Side-chain requirements of a minibinder against a DUF1697 protein

The starting design is a 74-residue minibinder that lays two helices against a DUF1697 domain-containing protein from a Tissierellia bacterium. All structures and binding outcomes here are computed, and none rests on measurement.

Target: MHPYVAFFNEDVPLRQLKDSLENDGFENIDILHFAGGLVFDTENYGDEAATKLEHILEEEFDEDGFVIVRSRVRLSRLLQENPLLDECQEYRTRFLLFERPLIDSRKQAALAWAEPHPSFRLRFGREGGYLCFKGETDRLKRGLSQIEEKLRQPALAVTEDMVERAIEVVGEHEARLEASL

Starting design: MASPLSELRLRRAIRKVRRSARKFGMKEGEERAELFAYLMVMFDEDPGLIEAAERLMPPEEFQRLLAAYRAKRR

Structure prediction before any mutation:
Amino acid sequence: MHPYVAFFNEDVPLRQLKDSLENDGFENIDILHFAGGLVFDTENYGDEAATKLEHILEEEFDEDGFVIVRSRVRLSRLLQENPLLDECQEYRTRFLLFERPLIDSRKQAALAWAEPHPSFRLRFGREGGYLCFKGETDRLKRGLSQIEEKLRQPALAVTEDMVERAIEVVGEHEARLEASL
Amino acid sequence: MASPLSELRLRRAIRKVRRSARKFGMKEGEERAELFAYLMVMFDEDPGLIEAAERLMPPEEFQRLLAAYRAKRR
Repeated sequence: MHPYVAFFNEDVPLRQLKDSLENDGFENIDILHFAGGLVFDTENYGDEAATKLEHILEEEFDEDGFVIVRSRVRLSRLLQENPLLDECQEYRTRFLLFERPLIDSRKQAALAWAEPHPSFRLRFGREGGYLCFKGETDRLKRGLSQIEEKLRQPALAVTEDMVERAIEVVGEHEARLEASL
Repeated sequence: MASPLSELRLRRAIRKVRRSARKFGMKEGEERAELFAYLMVMFDEDPGLIEAAERLMPPEEFQRLLAAYRAKRR
């Protein structure tokens, strides 16, 4: 039994999704309020859990099946390895999650796009991307669209608070599973 | 023999590429090229997936992928 968090696009109805998952090998499901995610325990590997989520989203919720499943270790690494921590004091920060590995030449294209724009700072690391931005809320949306186009894949942007909360709740699941031995 | 987990990862790769193809308006040839690029990244990370790809793909398509992969590595 292993705990994971799943992050979804913002329009996914998490309460209804939780109800749909109860008979599909997802146990102890917690909704991350204000974070847009679900924490759960499963006997499956993360890839199997992600596949079940994708199918349910596509079949029951008319969604495109985009979901990012992560362990606490991967989220902790994402948080700890932020290369922009000191550069973005006057910026707002998003962590970028991807469903497939990034191709190096595309990372370089996204970085080249961001470099001349003073409103953005972009870096990539082992577990995802790091985007700092200034200005209006619509600027983030436009910057993400450009980054996704250069990478040729979707990105899920999450806040530091969302990542920290996910780490905390998955850790609570780990403690309960360990204590039940 | 390819593991059930290896086949699952490859089927997910096809779905992920199809998602990108829809989002970015890729033509059929562009989608295939995208799939090959992604599969070659996966093969570099886990060469055991090559056997699973052989089982899951039409033989002519697999031979094209394998030829492209070998050419990339030189």

The binder's first helix presents basic side chains to target acids, including D47, E54, E99 and E148. Its second helix meets target R100, P101 and R106. Each mutant is compared with the parent, the best design so far, and its swaps are kept only where stated.

The mutant S20T+E30Y alters a serine that hydrogen-bonds to target R100 and the R152 backbone, and a second-helix glutamate with no stable partner. Predicted affinity decreases sharply. T20 trades those bonds for contact with target P154, while Y30 stays unengaged. Threonine's branched side chain may fit poorly, though neither swap is isolated.

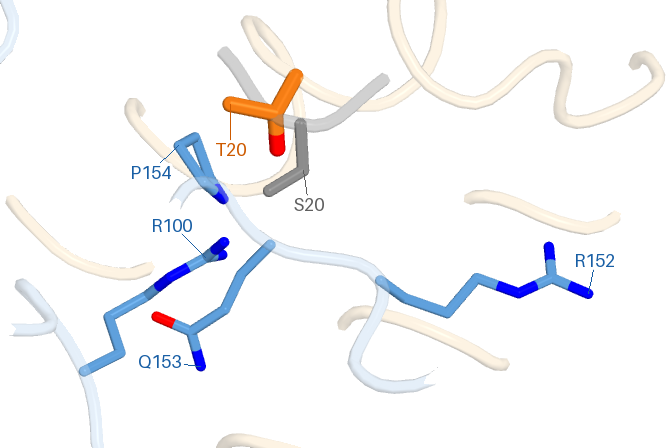
S20T, with the old side chain gray, the new one orange, and target R100, R152, Q153 and P154 blue. Here and below, any dashes link polar atoms that lie close in one sampled model; the text goes by what most predictions agree on, which may be fewer bonds.

In the second helix, E34D+A37E shortens the acid that pairs with target R100 and R106 and replaces an alanine grazing target I103. The calculation disfavors it. Both salt bridges survive and E37 rests against I103, so the local contacts do not explain the decline.

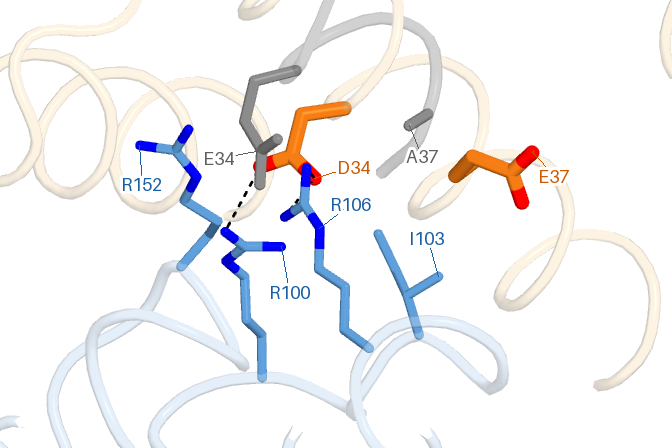
E34D+A37E beside target R100, I103 and R106.

K23R exchanges the first-helix lysine paired with target E148 for a larger base. The swap is predicted to be harmful. Arginine keeps the salt bridge and reaches target P154, while binder R19 loses packing against target D64; no clear cause emerges.

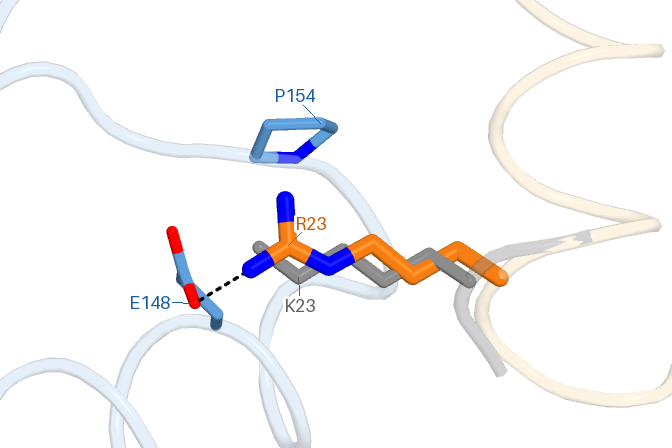
K23R with target E148 and P154.

K16E+R19E reverses two first-helix charges: K16 touches target E99 and R100, while R19 pairs with E99 and lies along target D64, G65 and F66. The mutant is strongly disfavored by the calculation. No reliable binding arrangement results, plausibly because the new acids repel an already acidic patch.

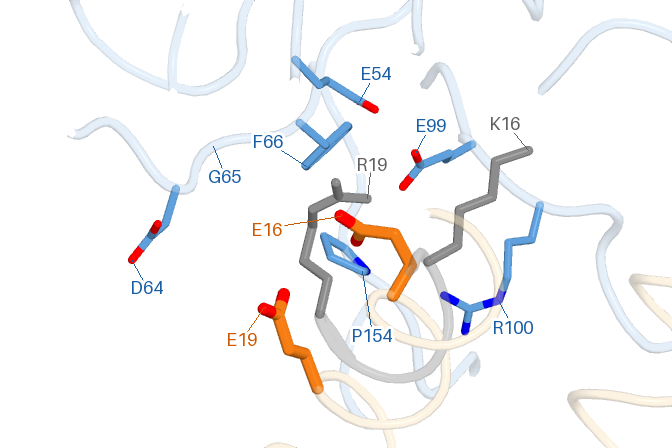
K16E+R19E near target E54, D64, E99 and R100.

E34R places a base where glutamate bridges target R100 and R106. A large decrease in predicted affinity follows. The binder cannot be placed with confidence, probably because attraction to those arginines becomes repulsion.

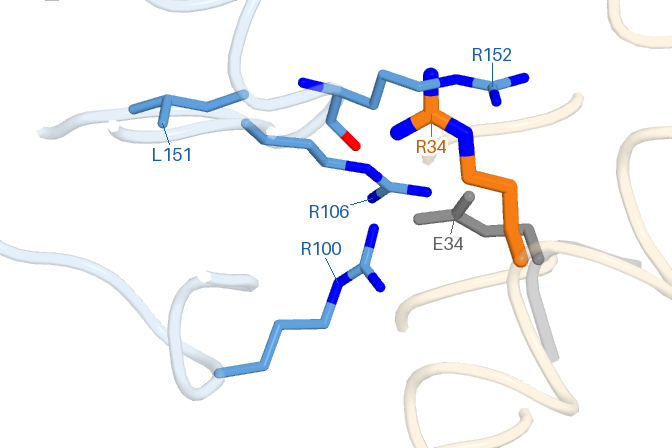
E34R, laid onto the parent's pose, with target R100 and R106.

R19W+E45P replaces the arginine paired with target E99 and a second-helix glutamate that brushes target P101. This is predicted to be very harmful, and the binding geometry becomes uncertain. Tryptophan may be too bulky, or proline may disturb the helix.

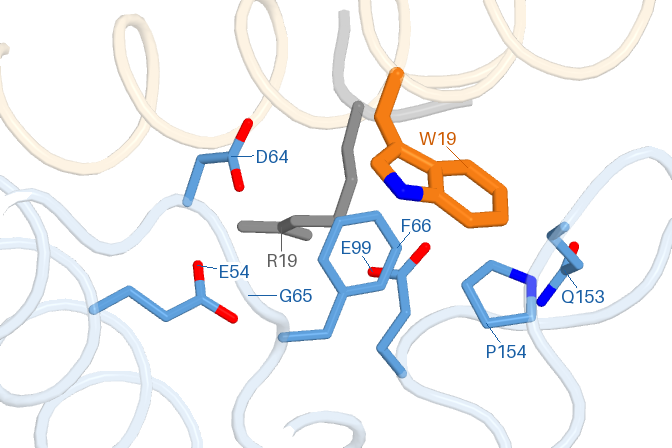
R19W near target D64, G65, F66 and E99.

S6D changes a serine early in the first helix that has no lasting target contact. Predicted affinity increases, and the mutant becomes the parent. D6 also lacks a partner, but binder R9 and V17 now touch target D47 and R100, respectively, and binder E30 pairs with target R152. The benefit appears indirect.

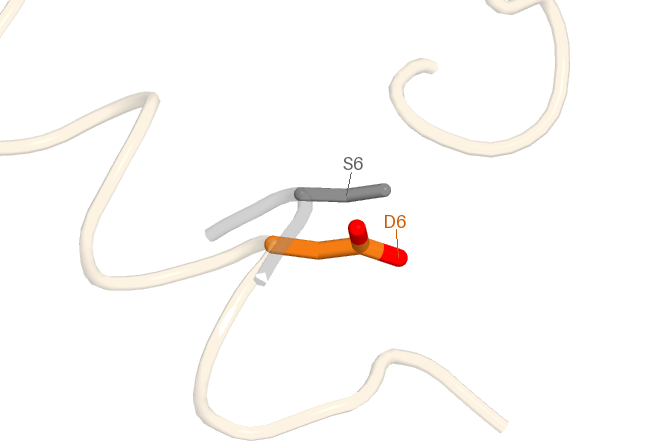
S6D, with no target residue close enough to draw.

L8N+F24E makes two first-helix hydrophobic residues polar: L8 lies against target E48 and T51, and F24 against target E148, E149, R152 and Q153. The calculation strongly disfavors the pair. N8 only skims E48, and E24 has just a salt bridge to R152, which probably cannot repay the lost packing.

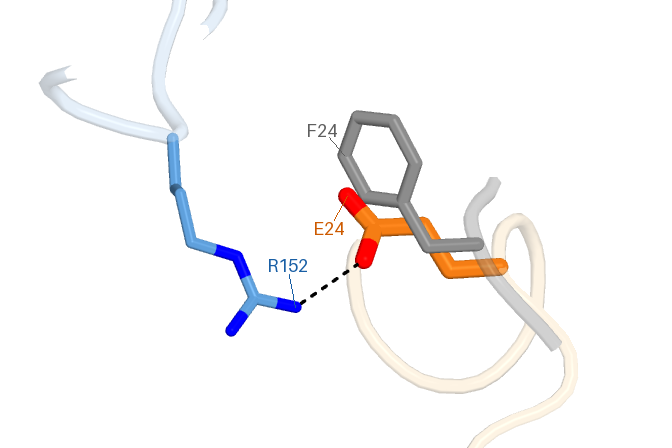
F24E and target R152, with the parent laid onto the new pose.

R19N+E34D shortens both the arginine that engages target D64, G65, F66 and E99 and the acid facing target R100 and R106. The combination is predicted to be helpful, and both swaps are carried forward. N19 makes no persistent contact, D34 keeps its salt bridges, and the binder shifts, bringing its L5 onto target K52 and its L8 onto target H55. This reseating may account for the gain, which cannot be assigned to either swap alone.

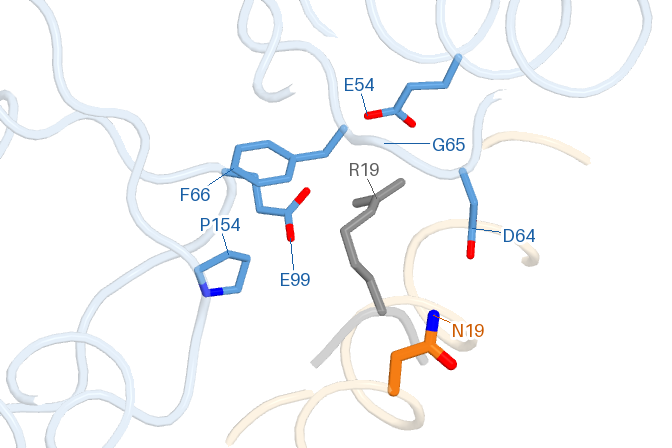
R19N near target D64, G65, F66 and E99.

S20P removes the serine bonded to target R100 and the R152 backbone. It is predicted to be harmless, without improving on the parent. Proline nestles against target Q153 and P154, and the backbone of binder K16 bonds to R100, perhaps compensating for the serine's bonds.

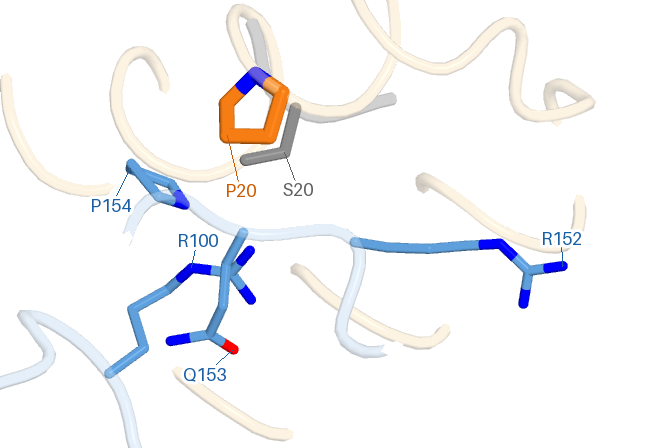
S20P among target R100, R152, Q153 and P154.

K23R+A33E changes one residue in each helix, neither steadily touching the target in this parent. The calculation favors the mutant, which becomes the parent. R23 pairs with target E148, E33 lies against target I103, and the backbone of binder E30 bonds to target R106. Since K23R alone was disfavored earlier, the gain may come from A33E, or from arginine restoring a bridge that lysine no longer makes in the shifted pose.

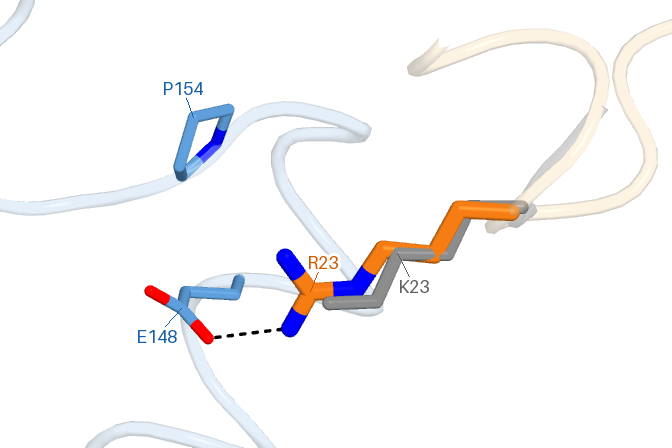
K23R beside target E148 and P154.

R9M neutralizes a first-helix arginine that pairs with target D47 and E48 and touches T51. Predicted affinity is essentially unchanged, and the parent stays. Methionine lies along those residues and target Y45, suggesting that packing can substitute for charge here.

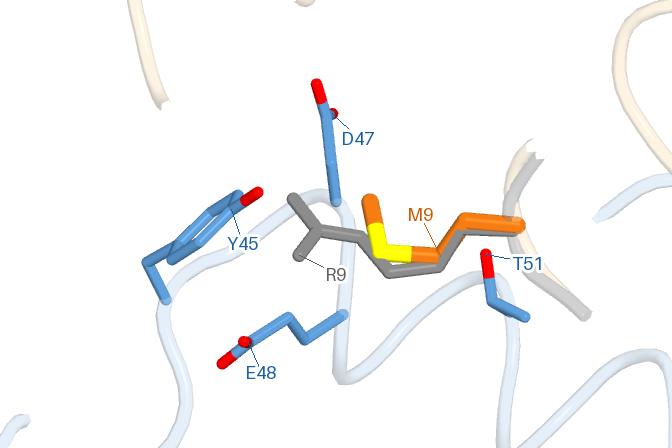
R9M with target Y45, D47, E48 and T51.

D6H replaces an aspartate that now sits near the like charge of target E48. The calculation is indifferent, so D6 remains. Histidine finds no partner, and binder R9 loses its bridge to target D47, possibly offsetting any relief from repulsion.

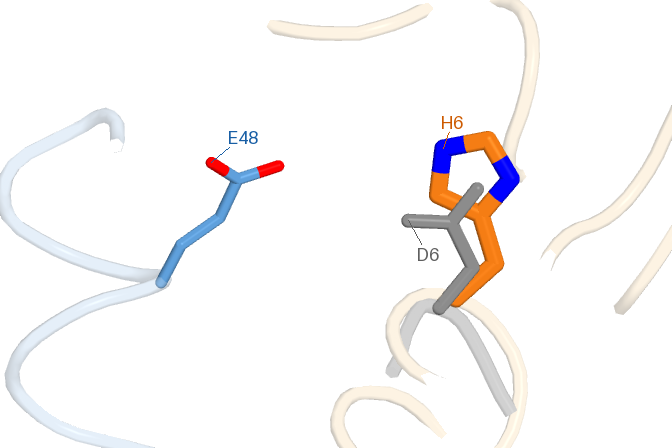
D6H near target E48.

F24L substitutes a smaller hydrophobic group for the ring resting on target E148, E149, R152 and Q153. Predicted affinity decreases steeply. Leucine retains only R152 and Q153, and the binder shifts. This single swap suggests that the site needs the ring's broad surface as well as its hydrophobicity.

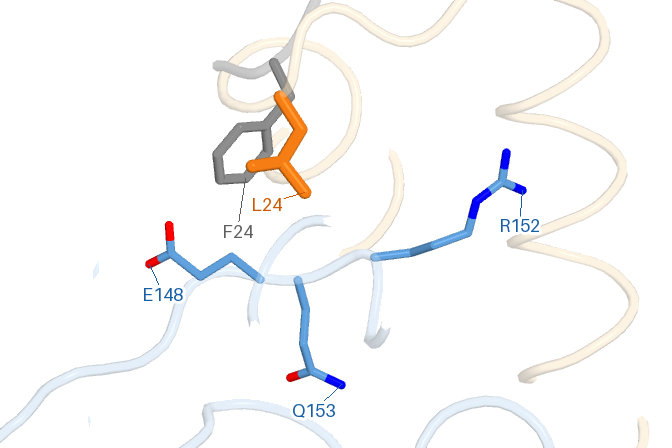
F24L with target E148, R152 and Q153, the parent laid onto the new pose.

R9N+K16H replaces the arginine paired with target D47 and E48 and the lysine now paired with target E54 and E99. Together they are predicted to be very harmful. Those salt bridges vanish, although N9 hydrogen-bonds to target T51 and H16 to E54. Because R9M was tolerated, losing the charge of K16 is a plausible cause, but asparagine also packs less extensively than methionine.

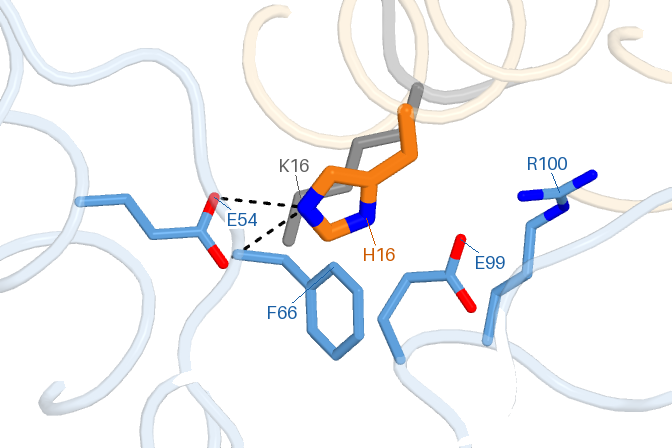
K16H among target E54, F66, E99 and R100.

S20T+D34E alters the serine bonded to target R100 and R152 and lengthens the acid bridging target R100 and R106. The mutant is heavily disfavored by the calculation. E34 keeps both bridges, T20 again exchanges hydrogen bonds for contact with target P154, and binder E33 leaves target I103. Threonine is the common suspect in both S20T mutants; given the tolerance of proline, its shape may matter more than the lost bonds.

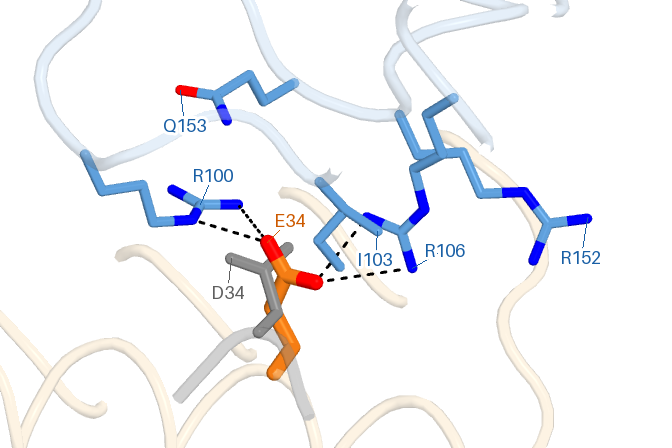
D34E beside target R100, I103 and R106.

R9W+F24M replaces the arginine at target D47 and E48 and the ring against target E148, E149, R152 and Q153. Predicted affinity decreases greatly, and no dependable model of the complex emerges. Loss of the ring would fit the other F24 mutants, although the bulky W9 may contribute.

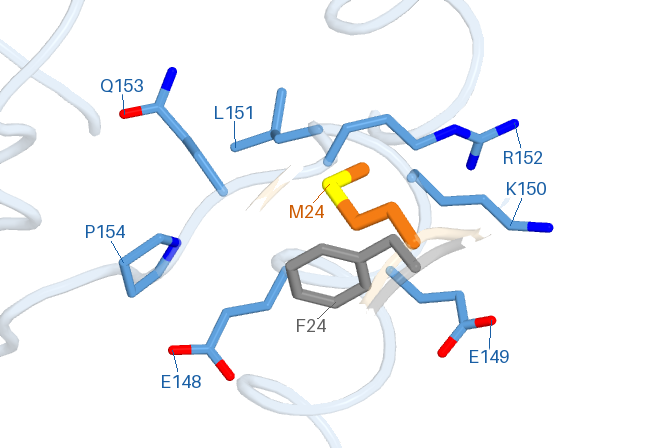
F24M, laid onto the parent's pose, with target E148, E149, R152 and Q153.

The best design overall is S6D+R19N+K23R+A33E+E34D, which the calculation strongly favors over the start and models with a confident interface.

Final design: MASPLDELRLRRAIRKVRNSARRFGMKEGEEREDLFAYLMVMFDEDPGLIEAAERLMPPEEFQRLLAAYRAKRR

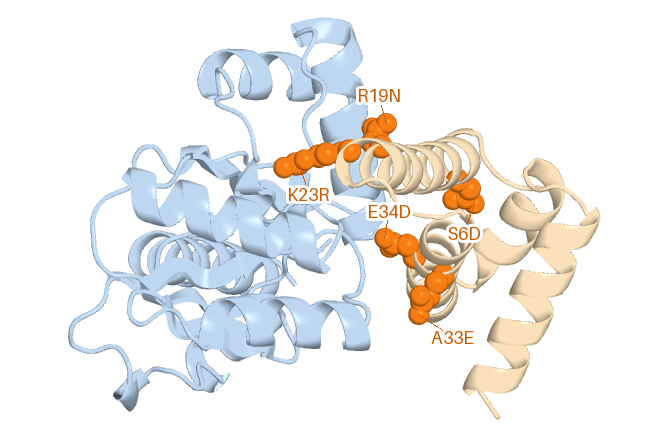
The final complex, with the target pale blue, the binder pale orange and the changed side chains as orange spheres.

Against this target, the predictions favor a basic first helix, with binder R12, R15, K16 and R23 serving target E58, D64, E54, E99 and E148. They favor phenylalanine at binder position 24, against the target surface around E148 and R152. Binder position 9 accepts arginine or methionine, position 20 accepts serine or proline, and position 19 need not make contact. On the second helix they favor an acid at 34 facing target R100 and R106, accompanied in the best design by binder E30 at target R152, E33 at target I103, and Y38 and V41 at target P101.

The predictions argue most directly against shrinking binder F24 or placing a base at 34. With less certainty, because these swaps came in pairs, they also disfavor threonine at 20, asparagine at 8, loss of the positive charge at 16, and glutamate or tryptophan at 19.